Biochemist: The target is a STAS domain-containing protein from Cellulomonas: MTSLSAGDGAGLIRADHAAPHRLVMSGEVDLAVVSTLRRELGVDDDPVRLAQALDGVDEVDMTEVTFADSSALGVIGALVLARQRAGVAPLRVVGAGMPVRSVLEISGMAAFLDLR

The starting binder is a nanobody: QVQLVESGGGLVQAGGSLRLSCAASGRTFSTSVMAWFRQAPGKEREFVAAVWGGGFTNYADSVKGRFTISRDNAKNTVFLQMNSLKPEDTAVYYCAAIDLGPGRRGTGIAVYWGQGTQVTVSS

Where do they meet?

Structural biologist: The nanobody covers a largely hydrophobic helical surface, including target Leu73, Val103 and Ile106, bordered by loops carrying target Phe67, Met109 and acidic Glu28. CDR1 and CDR2 hydrogen-bond to target Ser70. Numbering runs sequentially along each chain, without an antibody scheme. All structures and outcomes here are computed predictions, and none comes from an experiment.

Biochemist: The first round changes the binder's threonine 31 to serine, phenylalanine 56 to methionine, arginine 105 to tyrosine and isoleucine 109 to leucine. What happens?

Structural biologist: Thr31 touches target Asp69 and Ser70; Phe56, target Gly77, Leu81 and Met109; Ile109, target Ser102 and Val103. Arg105 pairs with target Glu28. The variant greatly underperforms in silico, with no reliable pose. Losing a ring and a salt bridge may both matter. The parent sequence, meaning the best so far, stays.

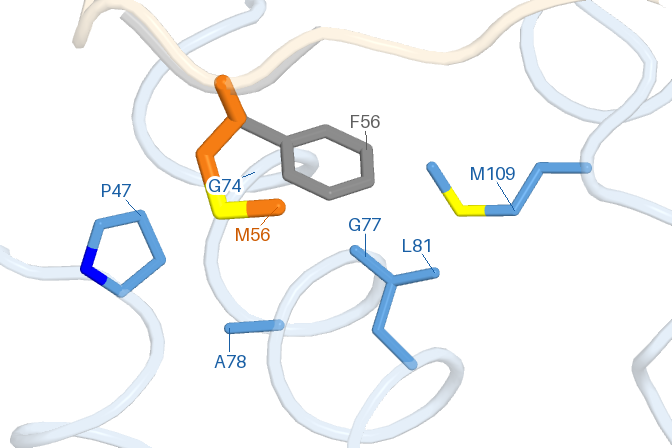
Phenylalanine 56 to methionine near target Gly77, Leu81 and Met109, with the old side chain gray, the new orange and target residues blue. Here and below, any dashes link polar atoms that lie close in one sampled model; the discussion ignores those that don't recur across predictions.

Biochemist: What about glycine 53 to threonine with isoleucine 98 to glutamine?

Structural biologist: Gly53 hydrogen-bonds through its backbone to target Ser70, and Ile98 rests on target Val103 and Ile106. The calculation disfavors the pair and leaves its placement uncertain. Glutamine's polar amide may suit that greasy patch poorly.

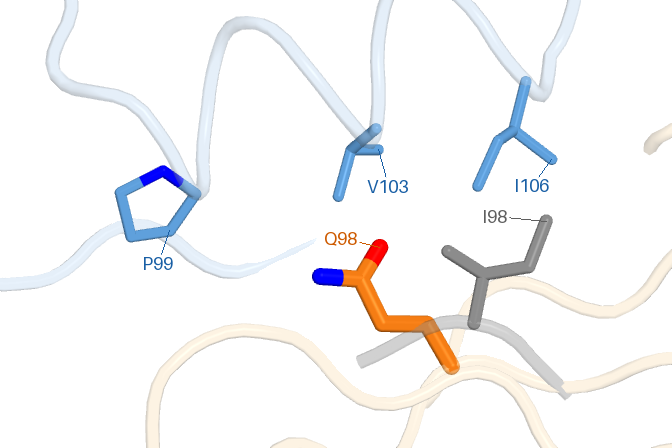
Isoleucine 98 to glutamine near target Pro99, Val103 and Ile106.

Biochemist: And tryptophan 52 to phenylalanine?

Structural biologist: In CDR2, Trp52 contacts target Ser70, Leu73, Val103, Ser107 and Met109. The variant is predicted to bind far more tightly and becomes the parent sequence. Phe52 keeps target Leu73, Ser107 and Met109. Elsewhere, binder Ile109 gains target Pro99, while binder Arg105 loses its salt bridge. The smaller ring probably fits more comfortably while remaining hydrophobic.

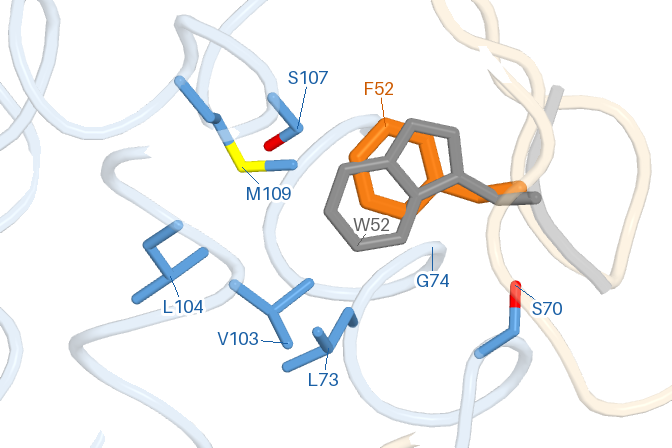
Tryptophan 52 to phenylalanine near target Leu73, Ser107 and Met109.

Biochemist: How do asparagine 58 to threonine and glycine 103 to tryptophan fare?

Structural biologist: Asn58 in CDR2 hydrogen-bonds to the backbone of target Ser107 and Gly108, while Gly103 in CDR3 just grazes target Phe67. The pair outperforms the parent sequence in silico and carries forward. Thr58 keeps the bond to target Ser107 and leans on target Gly108 and Met109. Trp103 spreads across target Thr66, Phe67, Ala68, Pro99 and Val100. Both plausibly bury more surface, so neither gets sole credit.

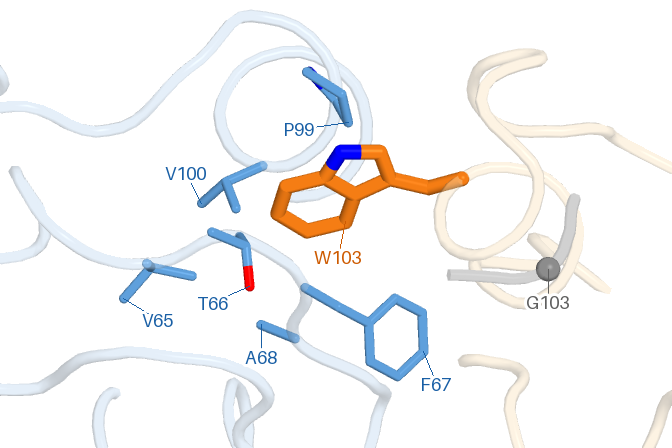
Glycine 103 to tryptophan near target Phe67, Pro99 and Val100.

Biochemist: Then threonine 31 to isoleucine, phenylalanine 52 to arginine, leucine 100 to glycine and isoleucine 109 to tyrosine?

Structural biologist: Thr31 meets target Asp69; Phe52, its hydrophobic patch; Leu100, target Asp69, Leu73 and Val103; Ile109, target Pro99 and Val103. This round is strongly disfavored by the calculation, and no dependable complex emerges. Burying arginine's charge and removing leucine's bulk are both plausible costs.

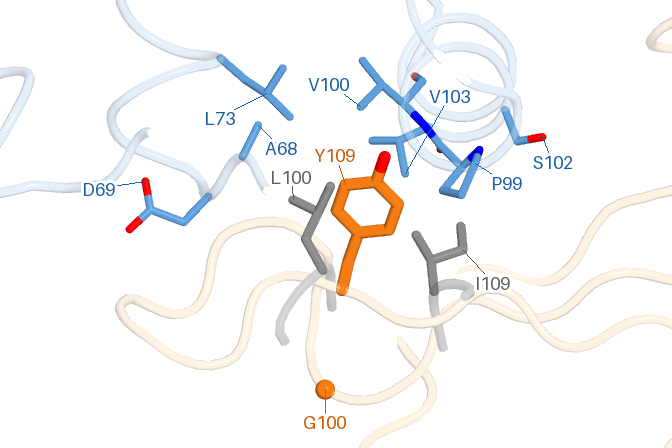
Isoleucine 109 to tyrosine and leucine 100 to glycine near target Leu73, Pro99 and Val103.

Biochemist: What does phenylalanine 29 to leucine do?

Structural biologist: Phe29, in CDR1, has no lasting target contact. The variant underperforms in silico and is dropped. Leu29 makes no lasting contact either, though binder Leu100 shifts from target Asp69 and Leu73 to target Pro99 and Val100. The contacts offer no direct explanation.

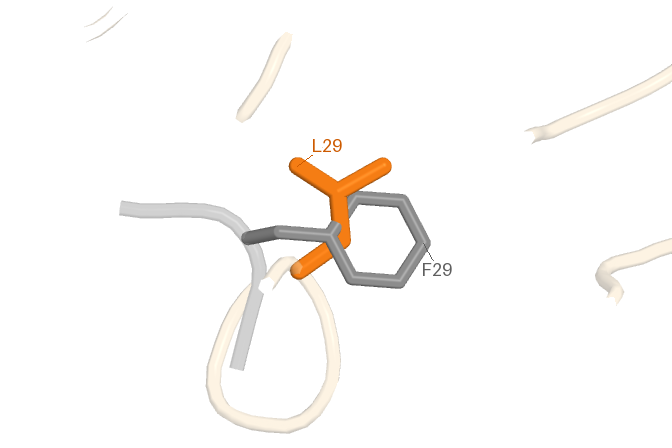
Phenylalanine 29 to leucine, with no target residue near enough to draw.

Biochemist: And isoleucine 98 to phenylalanine?

Structural biologist: Ile98, in CDR3, now lies against target Val103, Ile106 and Ser107. The variant is predicted to bind far more weakly. Phe98 retains only target Ile106, suggesting that shape matters here as well as hydrophobicity.

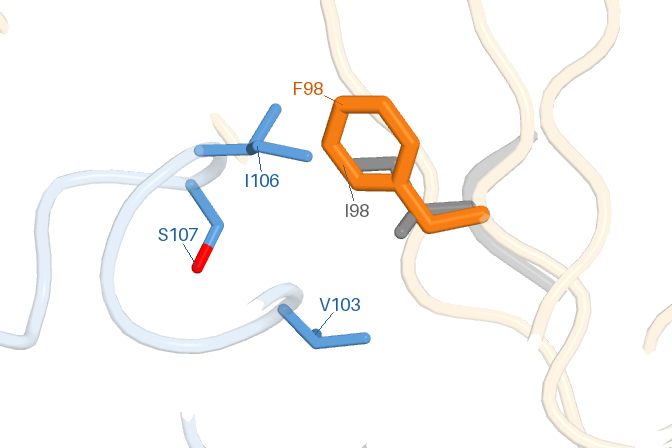
Isoleucine 98 to phenylalanine near target Val103, Ile106 and Ser107.

Biochemist: What about valine 33 to threonine?

Structural biologist: Val33, in CDR1, touches target Ser70 and Val103. The calculation disfavors this edit. Thr33 hydrogen-bonds to target Ser70, but binder Ser32 loses its backbone bond to that residue. The hydroxyl may merely trade one bond for another while sacrificing nonpolar contact.

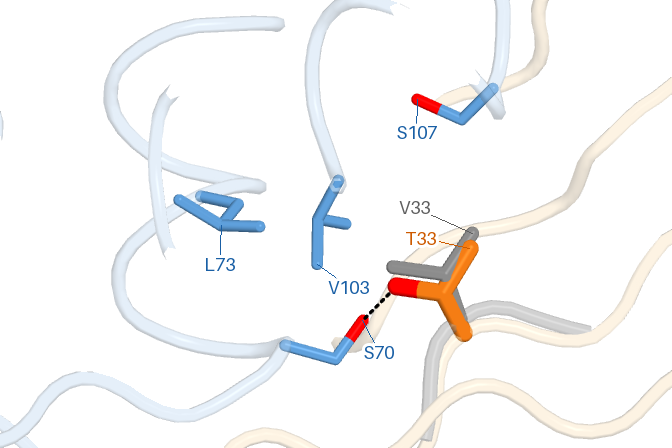
Valine 33 to threonine near target Ser70 and Val103.

Biochemist: Next come phenylalanine 29 to leucine, glycine 101 to glutamate, isoleucine 109 to tryptophan and alanine 110 to phenylalanine. What follows?

Structural biologist: Phe29 and Ala110 lack persistent target contacts, Gly101 brushes target Phe67, and Ile109 touches target Pro99 and Val103. The combination is favored by the calculation, and all four edits enter the parent sequence. Trp109 spans target Pro99, Ser102, Val103 and Ile106. Leu29 and Phe110 make no steady contact, and Glu101 sits near the like-charged target Asp69. Tryptophan's broader coverage may outweigh that repulsion, but no variant isolates it.

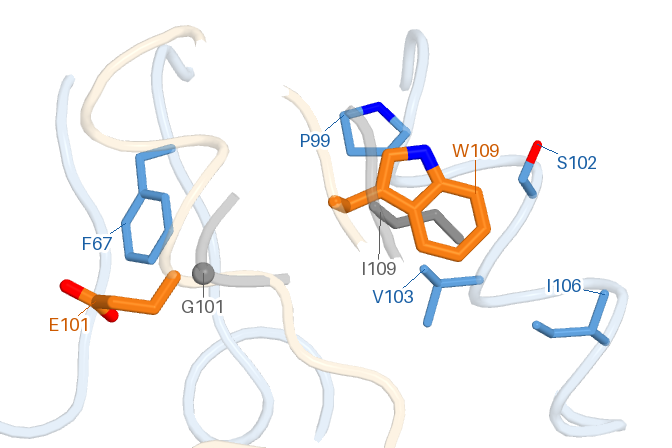
Isoleucine 109 to tryptophan and glycine 101 to glutamate near target Phe67, Pro99 and Ile106.

Biochemist: How about serine 32 to valine, phenylalanine 52 to tryptophan, phenylalanine 56 to isoleucine and arginine 104 to alanine?

Structural biologist: Ser32 bonds to target Ser70, the two phenylalanines share target Met109, and Arg104 forms salt bridges with target Glu28 and Asp30. The variant underperforms badly in silico and docks differently. Val32 skims target Gln84, Trp52 moves to the region of target Val80 and Phe112, Ile56 meets target Val88, and Ala104 lands around target Ala78. Losing several anchors together may explain the move.

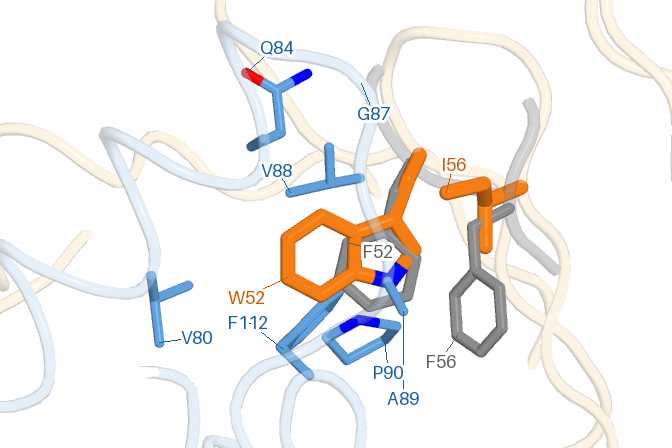
Phenylalanine 52 to tryptophan and phenylalanine 56 to isoleucine near target Val80, Val88 and Phe112.

Biochemist: And valine 33 to proline with phenylalanine 52 to tyrosine?

Structural biologist: Val33 sits against target Ser70, and Phe52 against target Leu73, Ser107 and Met109. Predicted binding is much weaker, without a trustworthy pose. Proline could distort CDR1, or tyrosine's hydroxyl could be buried without a partner.

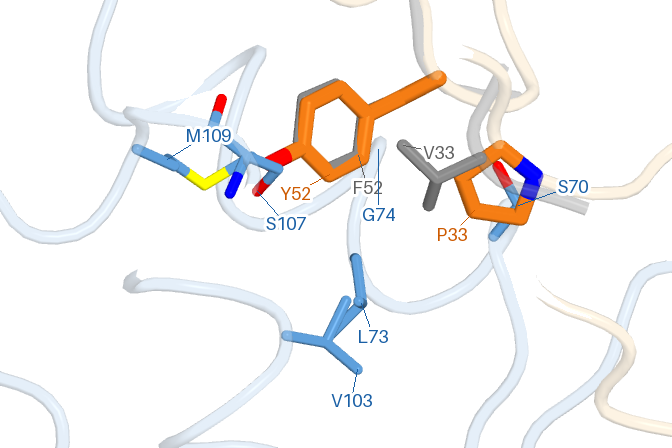
Phenylalanine 52 to tyrosine and valine 33 to proline near target Ser70, Leu73 and Met109.

Biochemist: What of phenylalanine 52 to asparagine with glycine 53 to lysine?

Structural biologist: Phe52 covers that same patch, and Gly53's backbone bonds to target Ser70. The calculation heavily disfavors the pair and settles on no clear arrangement. Asparagine probably forfeits hydrophobic packing, while lysine may crowd a close backbone approach.

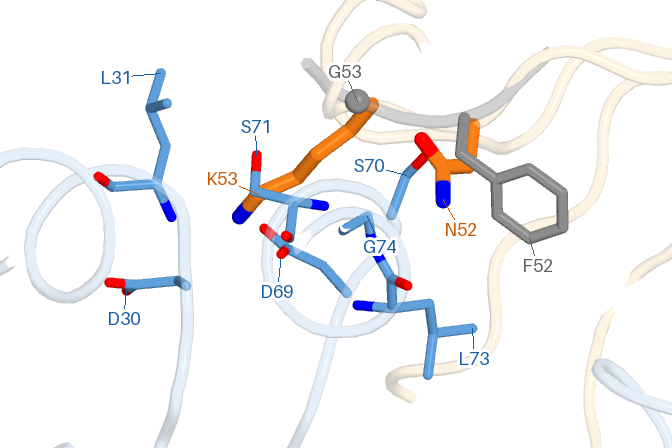
Phenylalanine 52 to asparagine and glycine 53 to lysine near target Ser70, Ser71 and Leu73.

Biochemist: And valine 33 to histidine alone?

Structural biologist: Val33 still abuts target Ser70. This edit sharply underperforms in silico, leaving the new contacts uncertain. Together with the threonine and proline variants, it suggests a need for a small nonpolar side chain on an ordinary backbone.

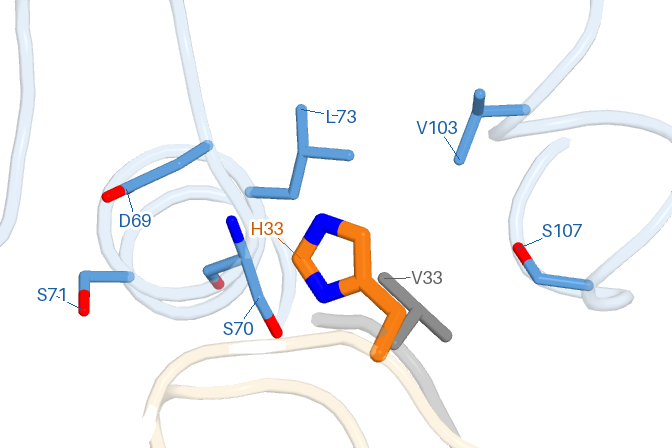
Valine 33 to histidine near target Ser70, Leu73 and Val103.

Biochemist: What happens with threonine 58 to asparagine?

Structural biologist: Thr58 bonds to the backbone of target Ser107 and contacts target Gly108 and Met109. The reversion is predicted to bind more weakly. Asn58 hydrogen-bonds to both target Ser107 and Gly108 but loses the packing, so threonine's methyl group seems worth more than the extra bond.

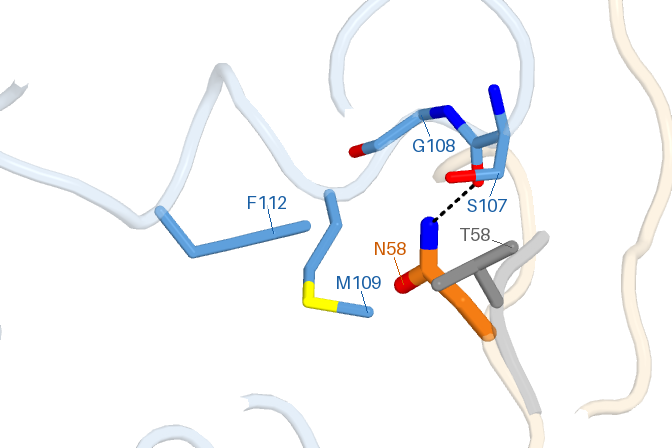
Threonine 58 to asparagine near target Ser107, Gly108 and Met109.

Biochemist: Then serine 32 to threonine and glycine 54 to aspartate?

Structural biologist: Ser32's backbone bonds to target Ser70, while Gly54 lightly contacts target Arg38, Asp45 and Pro47. This round is strongly disfavored by the calculation, with no convincing placement. Aspartate might be repelled by target Asp45 despite the nearby arginine, or either edit might strain its loop.

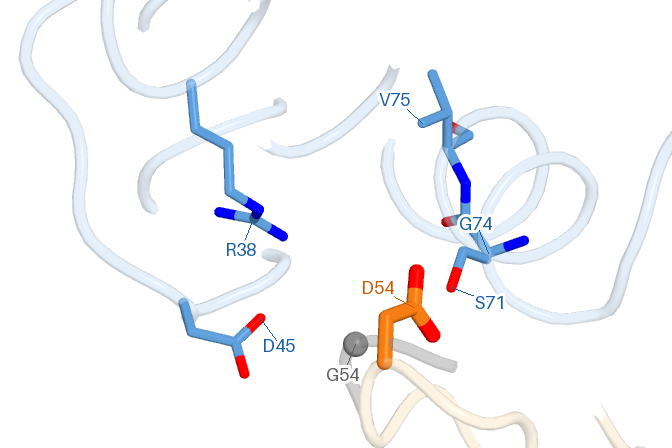
Glycine 54 to aspartate near target Arg38, Asp45 and Ser71.

Biochemist: How do isoleucine 98 to leucine and tryptophan 103 to isoleucine do?

Structural biologist: Ile98 meets target Val103 and Ile106, and binder Trp103 stretches between target Phe67 and Pro99. The variant is predicted to bind much more weakly, and its pose is unresolved. Isoleucine probably cannot match the indole's reach, and leucine's different branching may add to the cost.

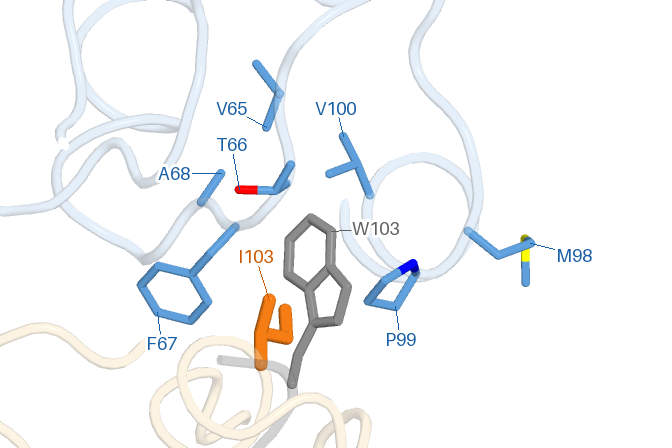
Tryptophan 103 to isoleucine near target Phe67, Pro99 and Val100.

Biochemist: What about alanine 50 to leucine with glutamate 101 to lysine?

Structural biologist: Ala50 in CDR2 nestles against target Ser107, and Glu101 lies near target Asp69. The pair greatly underperforms in silico and cannot be placed reliably. Reversing the charge looks helpful on paper, so leucine may be too bulky, but the effects are not separated.

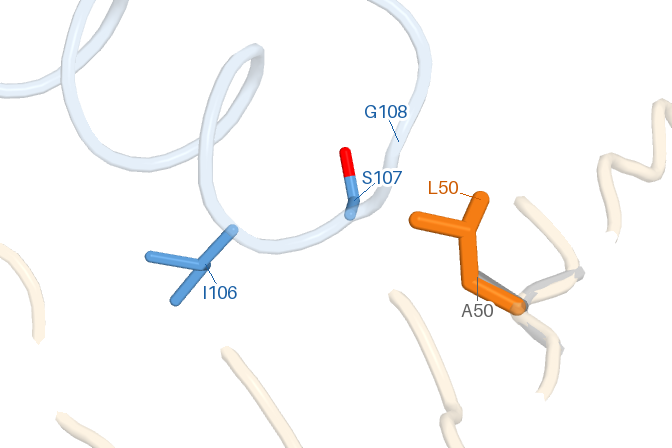
Alanine 50 to leucine near target Ile106, Ser107 and Gly108.

Biochemist: And phenylalanine 56 to threonine, glutamate 101 to leucine, tryptophan 103 to glycine and tryptophan 109 to isoleucine?

Structural biologist: Phe56 covers target Gly77, Val80 and Met109, Glu101 neighbors target Asp69, and both tryptophans touch target Pro99. The calculation disfavors this set by a wide margin, giving no firm pose. Removing three aromatic side chains likely strips away much of the buried surface.

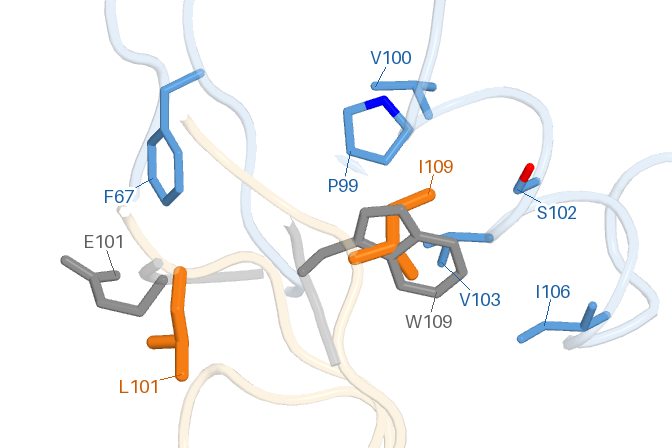
Tryptophan 109 to isoleucine and glutamate 101 to leucine near target Phe67, Pro99 and Ile106.

Biochemist: What do phenylalanine 52 to threonine and arginine 104 to phenylalanine do?

Structural biologist: Phe52 contacts target Leu73, Ser107 and Met109. Arg104 lies against target Phe67 and pairs with target Glu28 and Asp30. Predicted binding is far weaker, with the geometry undetermined. Threonine may underfill the patch, and phenylalanine cannot replace the salt bridges.

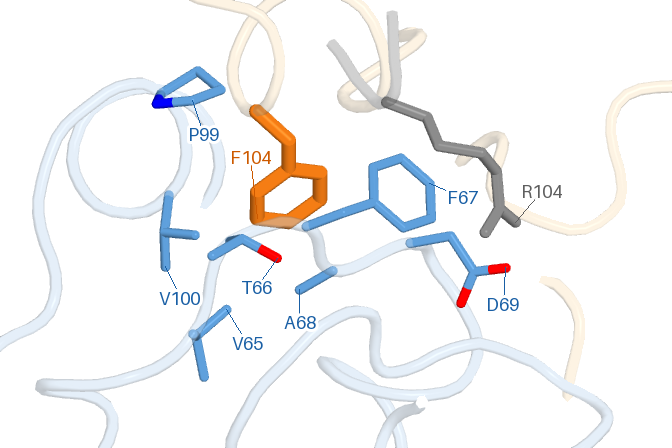
Arginine 104 to phenylalanine near target Thr66, Phe67 and Asp69.

Biochemist: Which design comes out best overall?

Structural biologist: The parent sequence from round nine, which has a confidently modelled interface and far outperforms the start in silico. It carries Leu29, Phe52, Thr58, Glu101, Trp103, Trp109 and Phe110: QVQLVESGGGLVQAGGSLRLSCAASGRTLSTSVMAWFRQAPGKEREFVAAVFGGGFTTYADSVKGRFTISRDNAKNTVFLQMNSLKPEDTAVYYCAAIDLEPWRRGTGWFVYWGQGTQVTVSS

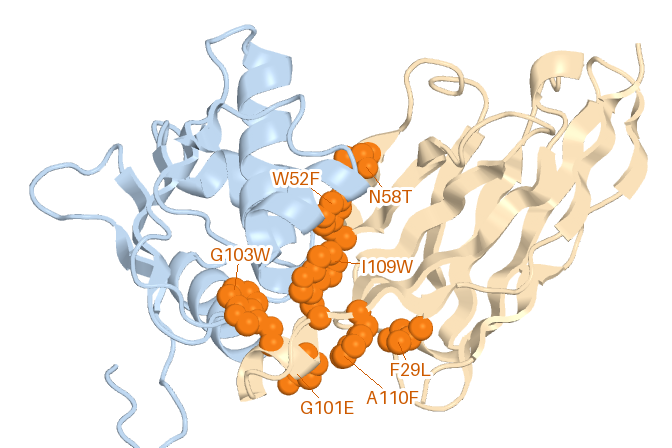
The whole final complex, with the target pale blue, the binder pale orange and side chains that differ from the start as orange spheres.

Biochemist: So what does this target want from a binder?

Structural biologist: The predictions favor closely fitted hydrophobic side chains with polar anchors. Single edits give the clearest evidence: on the binder, phenylalanine over tryptophan at 52, threonine over asparagine at 58, isoleucine over phenylalanine at 98, and valine over threonine or histidine at 33.

Combined edits suggest, less certainly, broad aromatics at binder 103 and 109 around target Pro99, a ring at binder 56 beside target Met109, and leucine at binder 100. They also support binder Arg104 facing target Glu28 and Asp30.

The predictions argue against enlarging binder Ala50, Gly53 or Gly54, disturbing the backbone bonds to target Ser70, and putting polar side chains at binder 52 or 98. At binder 33 and 58, they favor snug nonpolar contact over an added side-chain hydrogen bond.